How does a small helical protein hold on to a surface that is part oil, part exposed backbone and part charge? The target here, a SnoaL-like domain-containing protein from Gammaproteobacteria, sets a proline and several phenylalanines beside strand edges, amides and glutamates. Any polar group that a binder covers there gives up water and needs a new partner.

The target sequence: MTQEQILAACKAGISAWQQAFNSQDAAGCAAQYAEGTVMEARPFGTFTGREEIQAFWQNIMDQGFSDVDYTDVKWEKIGDNGYLLTASWTMNKAFGVVHNEHWTIQEDGKARLIADDFEVQGER

The starting design, an 81-residue minibinder: QESVGDRLLRLYRRLKREGYSSEEIAEIMERLIEREVAGLSGEERLSKLRILYLAAWYQFEKRDPEVAEYFKRLYEEAKRQ

In silico complex, binder last:
């Protein structure tokens, strides 16, 4: 794959995550993570693997968080087949940042998260 | 940097080993959370406090339901402000 194709796959990955979240589909959110991925969800804690990550997003949705949007998005190449994302984000009731999301091409040709570090900075 | 939620879990594990009750541990955790917001005031303080109570609630929901319930009540009280 070219670097342009890899970046497009990474962008499709976060778009799929956003669509799943905005449809209140926690399983769809979890599907965007590679197996065994560590998600640092500040200040909640650290969640490892798709089952824990899905449960986390389901709990967030159950509390009425919705409508994620991204701003100040920056992509940085990492290794031969991945990109790091940093961004600001908003939801209906919260805002924060992505400190680091590592998107990497998987064996099936889809980009998935192999590391995620984000922070809820406040309510709105 | 280690999140407040992970620091609370490390604290919880230590106090459990030392024989503290869930209620005693929750009270100590609340003081840790209060220190995290001590430099804030007004709505900024309340907003951060609600997020940290929610974090403690979800961190302990499966691990220690009594601790989780303690912070669920604090979260709900803080929302009514």
């Amino acid at each position: 794959m070219t670097q342009e194709q890899i970046l497009a796959a990474c962008k499709a990955g976060i778009s799929a995550w956003q669509q799943a979240f905005n449809s209140q589909d926690a399983a769809g959110c979890a599907a965007q993570y590679a197996e065994g991925t560590v998600m640092e969800a500040r200040p909640f804690g650290t969640f490892t693997g798709r089952e824990e990550i899905q449960a986390f997003w389901q709990n967030i949705m159950d509390q009425g968080f919705s409508d994620v949007d991204y701003t100040d998005v920056k992509w940085e190449k990492i290794g031969d087949n991945g990109y790091l994302l940093t961004a600001s984000w908003t939801m209906n009731k919260a805002f924060g940042v992505v400190h680091n999301e590592h998107w990497t091409i998987q064996e099936d040709g889809k980009a998935r998260l192999i590391a995620d570090d984000f922070e809820v900075q406040g309510e709105r | 940097q280690e999140s407040v939620g992970d620091r609370l879990l490390r604290l919880y594990r230590r106090l459990k080993r030392e024989g503290y009750s869930s209620e005693e541990i929750a009270e100590i955790m609340e003081r840790l959370i209060e220190r995290e917001v001590a430099g804030l005031s007004g709505e900024e303080r309340l907003s951060k406090l609600r997020i940290l109570y929610l974090a403690a609630w979800y961190q302990f929901e499966k691990r220690d339901p009594e601790v989780a319930e303690y912070f669920k009540r604090l979260y709900e009280e803080a929302k009514r402000q």

Every structure and outcome below is a prediction, and none rests on a binding measurement. Each mutant is made from the best design so far, the incumbent, and judged against it. Replacements are always in the binder.

## Mutant 1: position 6

Q: D6, in the binder's first helix, lies against target G45 and hydrogen-bonds to T46. What does D6→H do?

A: It is strongly favored by the calculation and becomes the incumbent. Histidine still touches target G45 and T46 and adds a hydrogen bond to E40, while binder K48 gains a salt bridge to target E119. The benefit may come partly from such shifts across the interface.

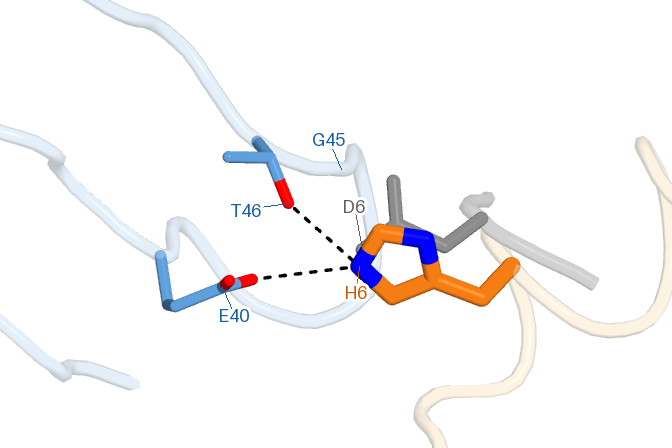
D6→H beside target E40, G45 and T46, with the old side chain gray, the new one orange and target residues blue. Here and below, any dashes link polar atoms that lie close in one sampled model; the text goes by what most predictions agree on, which may be fewer bonds.

## Mutant 2: position 51

Q: I51, in the third helix, nestles among target P43, V120, G122 and E123. Does removing one carbon with I51→V matter?

A: Predicted binding is essentially unchanged, and the incumbent stays. Valine reaches the same residues, suggesting that the extra carbon adds little.

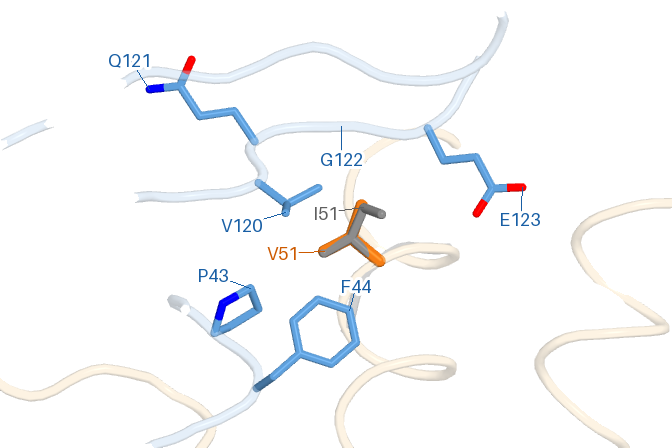
I51→V among target P43, F44 and V120 through E123.

## Mutant 3: positions 48 and 58

Q: K48 pairs with target E119. Binder Y58 rests on target F44 and N59, hydrogen-bonding to Q63 and the N59 backbone. What follows from K48→R with Y58→M?

A: The pair is computed to be very unfavorable and is dropped. M58 contacts target F44, F56, N59 and I60, but R48 only grazes target P43 and V120. The salt bridge and several hydrogen bonds to target E123 vanish, so a loosened hold on that strand may be responsible.

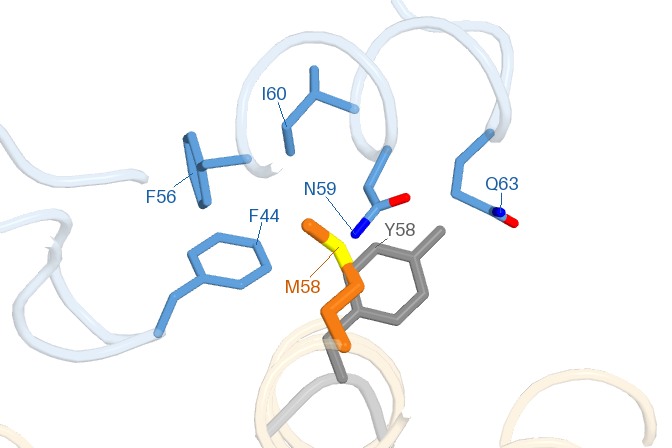
Y58→M near target F44, F56, N59, I60 and Q63.

## Mutant 4: along the third helix

Q: S47 bonds to the backbone of target E123, I51 and A55 both touch target P43, and Y58 meets target F44, N59 and Q63. How do S47→F, I51→N, A55→S and Y58→Q fare together?

A: This mutant is expected to be a much weaker binder and is discarded. It has no reliable modelled position on the target. Polar groups facing the proline's hydrocarbon ring are a plausible cause, though no single replacement can be blamed.

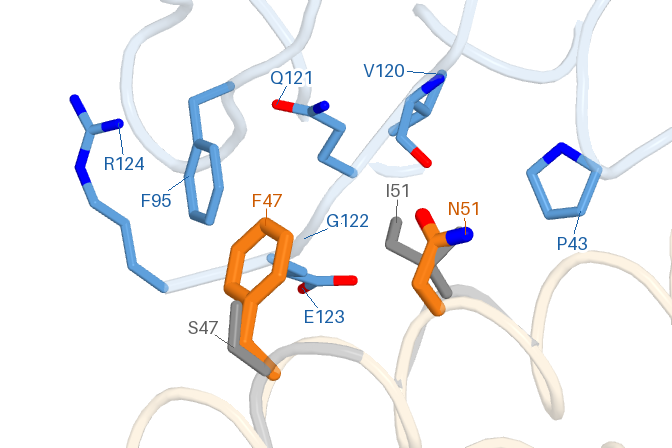
I51→N and S47→F, with the mutant laid onto the earlier pose, near target P43, F95 and V120 through R124.

## Mutant 5: positions 50 and 58

Q: R50 lies along target E123 and bonds to its backbone, while Y58 spans target F44, N59 and Q63. What about R50→E with Y58→H?

A: The combination is heavily disfavored by the calculation, leaving the incumbent in place. E50 brings negative charge close to target E123, and H58 keeps target Q63 but loses F44 and N59. Repulsion and lost packing probably outweigh a new salt bridge from binder K79 to target E123.

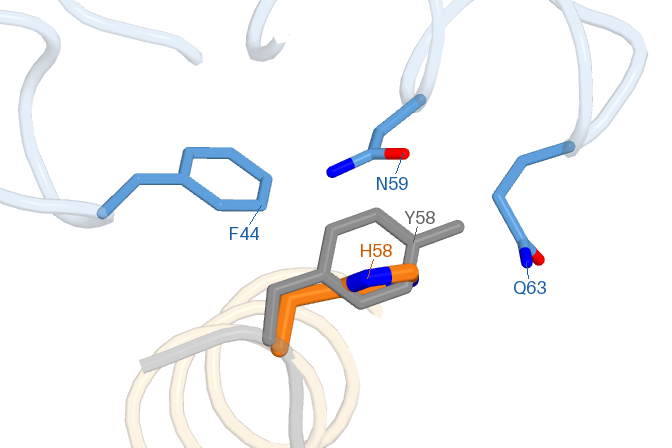
Y58→H beside target F44, N59 and Q63.

## Mutant 6: positions 58 and 79

Q: Y58 covers target F44 and hydrogen-bonds to N59 and Q63. K79, in the binder's fourth helix, sits near the like-charged target K93. What do Y58→L and K79→G bring?

A: A weaker binder is expected, and neither is kept. Leucine still touches target F44 and N59 but makes no hydrogen bonds, and glycine has no lasting contact. The missing bonds, or glycine's tendency to loosen a helix, could exceed any relief from repulsion.

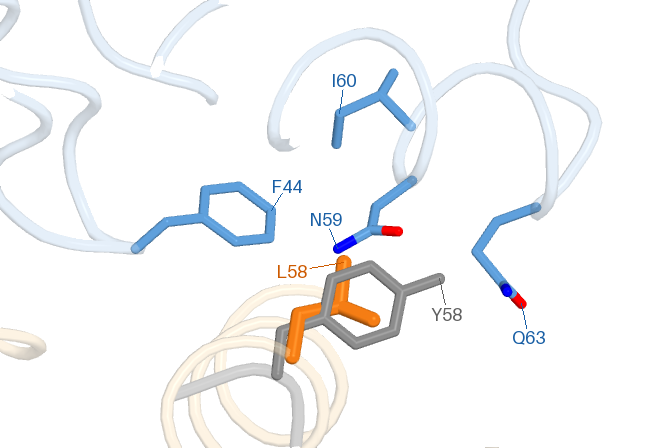
Y58→L against target F44, N59, I60 and Q63.

## Mutant 7: positions 48 and 51

Q: K48 forms the salt bridge to target E119, and I51 sits between target P43 and the V120 strand. How does the site respond to K48→T and I51→Y?

A: The change is computed to be highly unfavorable and is set aside. No dependable complex emerges. Threonine cannot form the salt bridge, and tyrosine may be too large for the space.

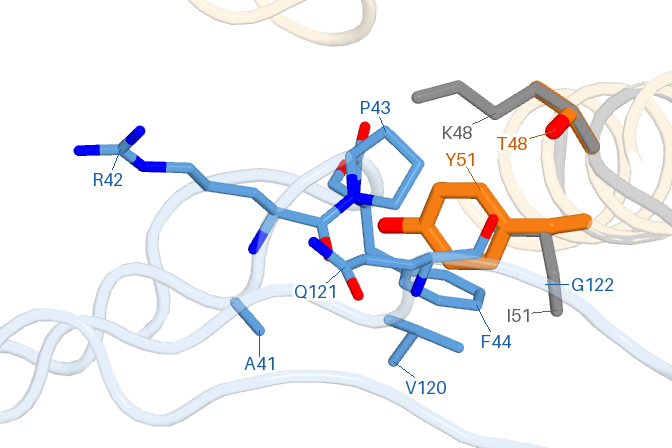
I51→Y and K48→T, with the mutant superposed on the earlier pose, near target A41 through F44 and V120 through G122.

## Mutant 8: positions 6, 32, 51 and 62

Q: H6 bonds to target E40 and T46, and I51 touches target P43 and V120. Binder L32 and K62 make no steady contact. What is the net effect of H6→D, L32→A, I51→V and K62→D?

A: The calculation finds little difference, so the incumbent remains. D6 holds target G45 and T46, V51 preserves isoleucine's contacts, and binder S3 and V4 settle onto target P43. The bond to target E40 seems dispensable in this setting.

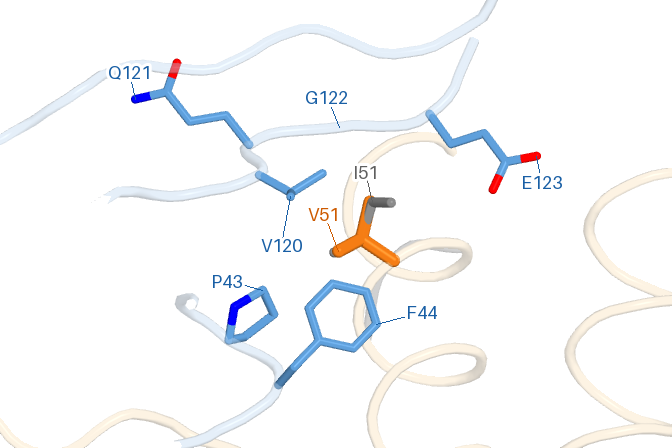
I51→V with target P43, F44 and V120 through E123.

## Mutant 9: positions 50 and 76

Q: R50 leans on target E123 and bonds to its backbone, whereas binder E76 has no regular partner on the target. What happens with R50→N and E76→L?

A: Much weaker binding is expected, and the pair is dropped. N50 still touches and hydrogen-bonds to target E123, though not through that residue's backbone, and L76 makes no steady contact. The contacts hardly explain so large a loss; removing positive charge beside a glutamate may contribute.

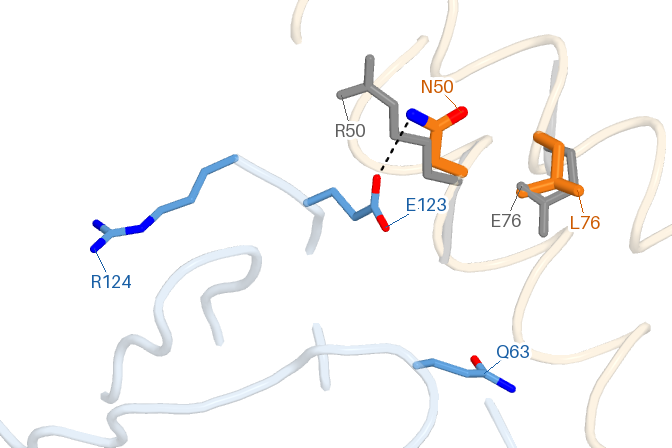
R50→N and E76→L with target Q63, E123 and R124.

## Mutant 10: positions 6, 48, 51 and 58

Q: H6 bonds to target E40 and T46, K48 pairs with target E119, I51 covers target P43, and Y58 rests on target F44. What if H6→D, K48→R, I51→V and Y58→M come together?

A: The set is favored by the calculation, and all four enter the incumbent. R48 bridges to target E119 and bonds to the backbone of V120 and Q121. V51 adds target F44, M58 lies against target F44, F56, N59 and I60, and D6 bonds to target T46.

Mutant 3 carries the same R48 and M58 with the opposite result. Perhaps the smaller valine or the restored aspartate lets the binder sit where arginine can reach its partners.

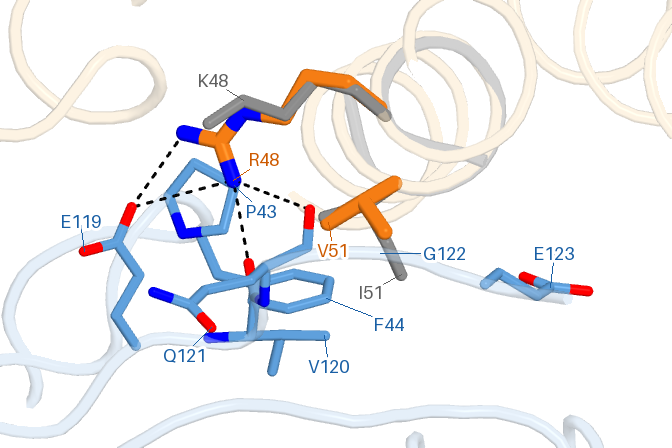
I51→V and K48→R beside target P43, F44 and E119 through E123.

## Mutant 11: positions 29 and 57

Q: M29, in the binder's second helix, has no steady target contact, and W57 leans on target Q63. How do M29→F and W57→M fare?

A: This mutant is expected to be a stronger binder and takes over as incumbent. F29 stays out of the interface, and M57 merely brushes target Q63. The contacts do not explain the gain, which might arise from packing within the binder.

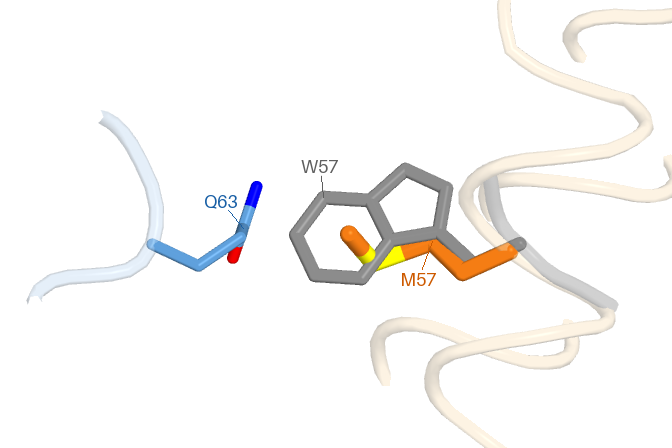
W57→M next to target Q63.

## Mutant 12: positions 5, 48, 51 and 79

Q: G5 shares a backbone hydrogen bond with target P43, R48 holds target E119 and V120, V51 fits against target P43 and F44, and K79 neighbors target K93. What comes of G5→F, R48→S, V51→Y and K79→R?

A: They are strongly disfavored by the calculation and are not retained. The binder cannot be placed with confidence. As in mutant 7, crowding at 51 and the loss of charge at 48 are reasonable suspects, joined here by bulk at 5.

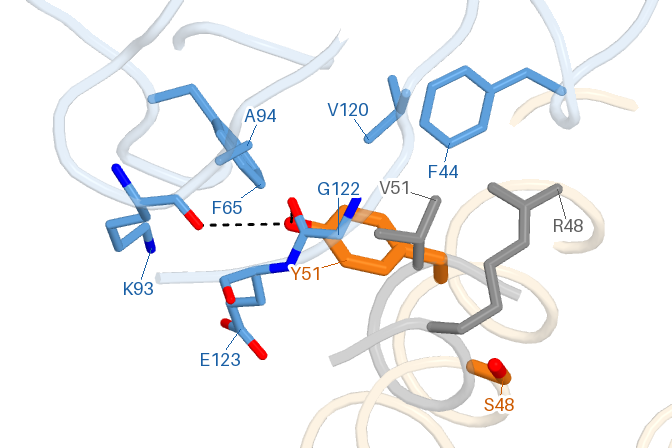
V51→Y and R48→S with target F44, F65, K93, V120 and E123.

## Mutant 13: positions 50 and 55

Q: R50 contacts target E123, and A55 presses its methyl group against target P43 and F44. What do R50→I and A55→S do?

A: They are computed to be very unfavorable, and the incumbent stands. The binder adopts a different pose, with I50 skimming target I78, L84 and N100, and S55 bonding to target R42. Losing arginine's bond while adding a hydroxyl to a nonpolar contact may undermine the original arrangement.

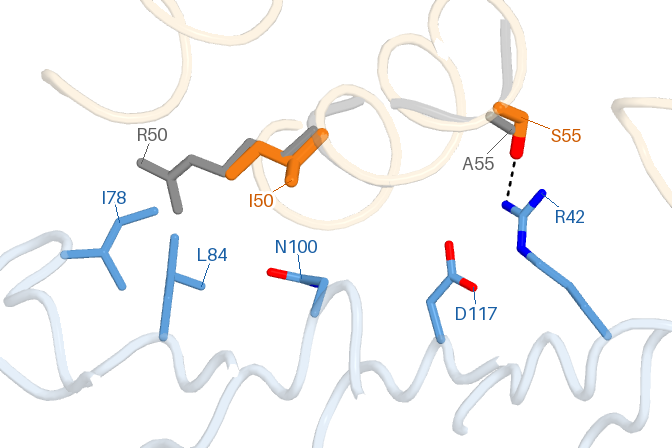
R50→I and A55→S, with the old binder laid onto the new pose, near target R42, I78, L84 and N100.

## Mutant 14: positions 6 and 48

Q: D6 bonds to the side chain and backbone of target T46, and R48 engages target E119 and V120. Where do D6→F and R48→K lead?

A: The mutant is expected to be a weaker binder and is left behind. F6 only brushes target F44, and K48 scarcely reaches target Q121 and G122. Both sets of polar contacts are gone, which likely accounts for the decline.

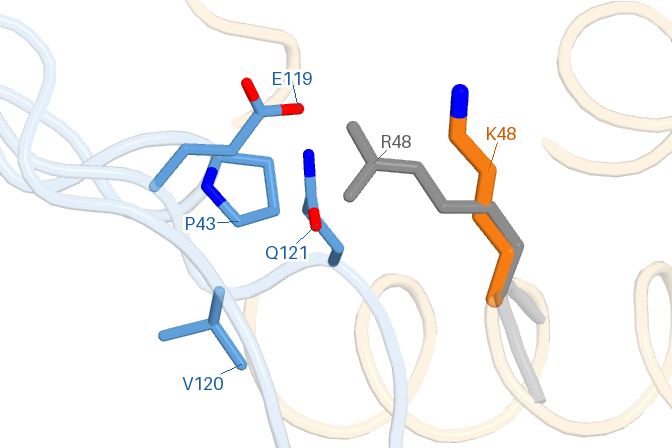
R48→K near target P43, E119, V120 and Q121.

## Mutant 15: positions 6 and 48 again

Q: With D6 still on target G45 and T46, and R48 on target E119 and V120, what would you expect from D6→E and R48→D?

A: This pair is sharply disfavored by the calculation and is dropped. E6 reproduces aspartate's contacts, but D48 loses the salt bridge and makes only glancing contact with target Q121 and G122. The charge reversal is the likelier cause, although it is not tested alone.

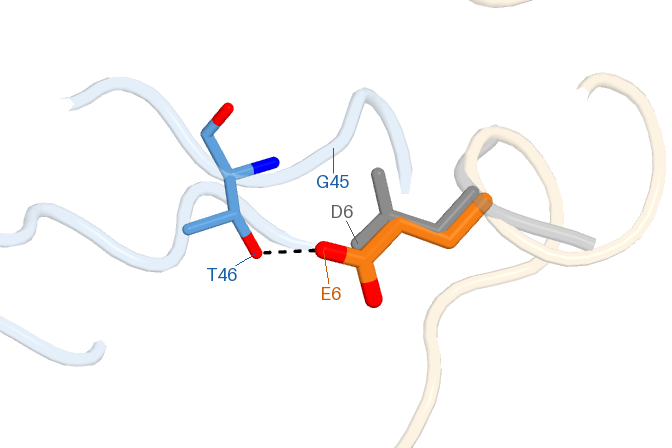
D6→E beside target G45 and T46.

## Mutant 16: positions 51 and 58

Q: V51 sits among target P43, F44 and the V120 strand, and M58 among target F44, F56, N59 and I60. How are V51→F and M58→R received?

A: A far weaker binder is expected, so the incumbent holds. No convincing bound arrangement is found. An aromatic ring at 51 may again be too bulky, and arginine would bring charge to a largely nonpolar patch.

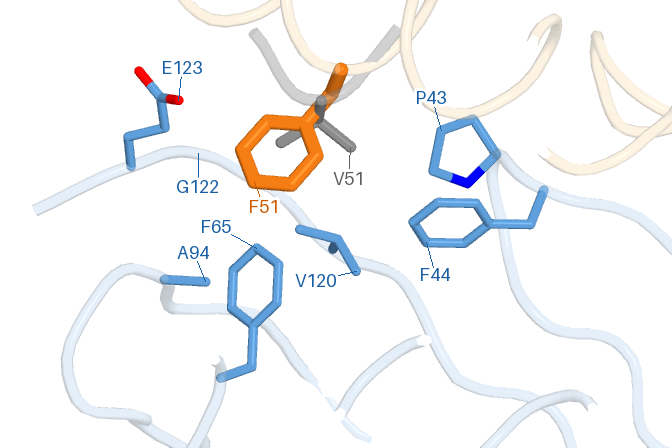
V51→F among target P43, F44, F65, V120 and G122.

## Mutant 17: position 58

Q: M58 touches target F44, F56, N59 and I60. What does M58→Q, similar in length but polar, do alone?

A: It is computed to be roughly neutral, and methionine stays. Glutamine retains only target F44, suggesting that methionine's other contacts contribute little here.

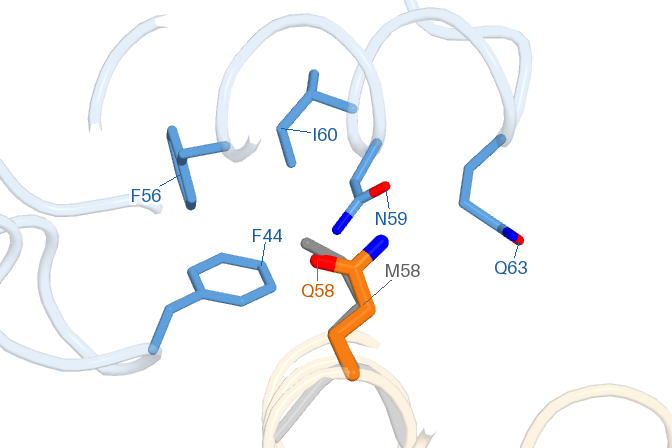
M58→Q with target F44, F56, N59, I60 and Q63.

## Mutant 18: positions 5, 48, 51 and 54

Q: G5 bonds to target P43, R48 pairs with target E119, V51 touches target P43 and F44, and L54 covers target F44, Q63 and F65. What results from G5→D, R48→E, V51→I and L54→R?

A: The set is computed to be strongly unfavorable and is discarded. Its placement on the target is uncertain. E48 could repel target E119, and R54 would put charge against two phenylalanines, but the effects cannot be separated.

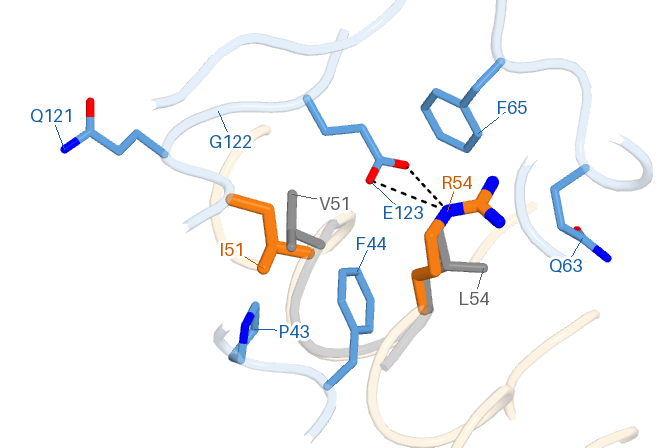
V51→I and L54→R near target P43, F44, Q63, F65 and G122.

## What the predictions favor

The best design is mutant 11, expected to be a much stronger binder than the start. It carries M29→F, K48→R, I51→V, W57→M and Y58→M, with position 6 back at aspartate.

Its sequence: QESVGDRLLRLYRRLKREGYSSEEIAEIFERLIEREVAGLSGEERLSRLRVLYLAAMMQFEKRDPEVAEYFKRLYEEAKRQ

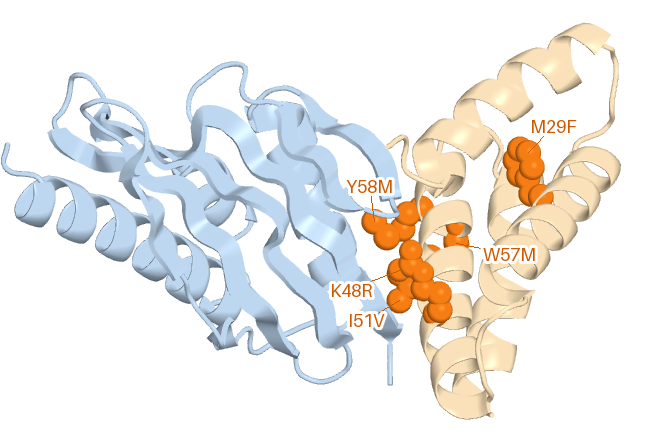
The final complex, with the target pale blue, the binder pale orange and side chains that differ from the start as orange spheres.

The predictions favor a compact nonpolar face on the binder's third helix, built from V51, L52, L54 and A55, over target P43 and F44. Position 51 accepts valine or isoleucine. Position 58 is more permissive, with methionine and glutamine about equal in the final setting, both reaching target F44.

Around this center they favor polar anchors. Binder R48 pairs with target E119, while binder S47, R50 and Y75 hydrogen-bond to target E123. In the first helix, G5 meets the backbone of target P43, and position 6 suits a hydrogen-bonding partner for target T46, such as aspartate or histidine.

The changes to avoid appear to be aromatic bulk at 51, polar or charged groups at 51, 54 and 55, loss of positive charge at 48 or 50, and a side chain at 5. These warnings all come from combined replacements, and context matters: the same pair at 48 and 58 is disfavored in one setting and part of a favored design in another.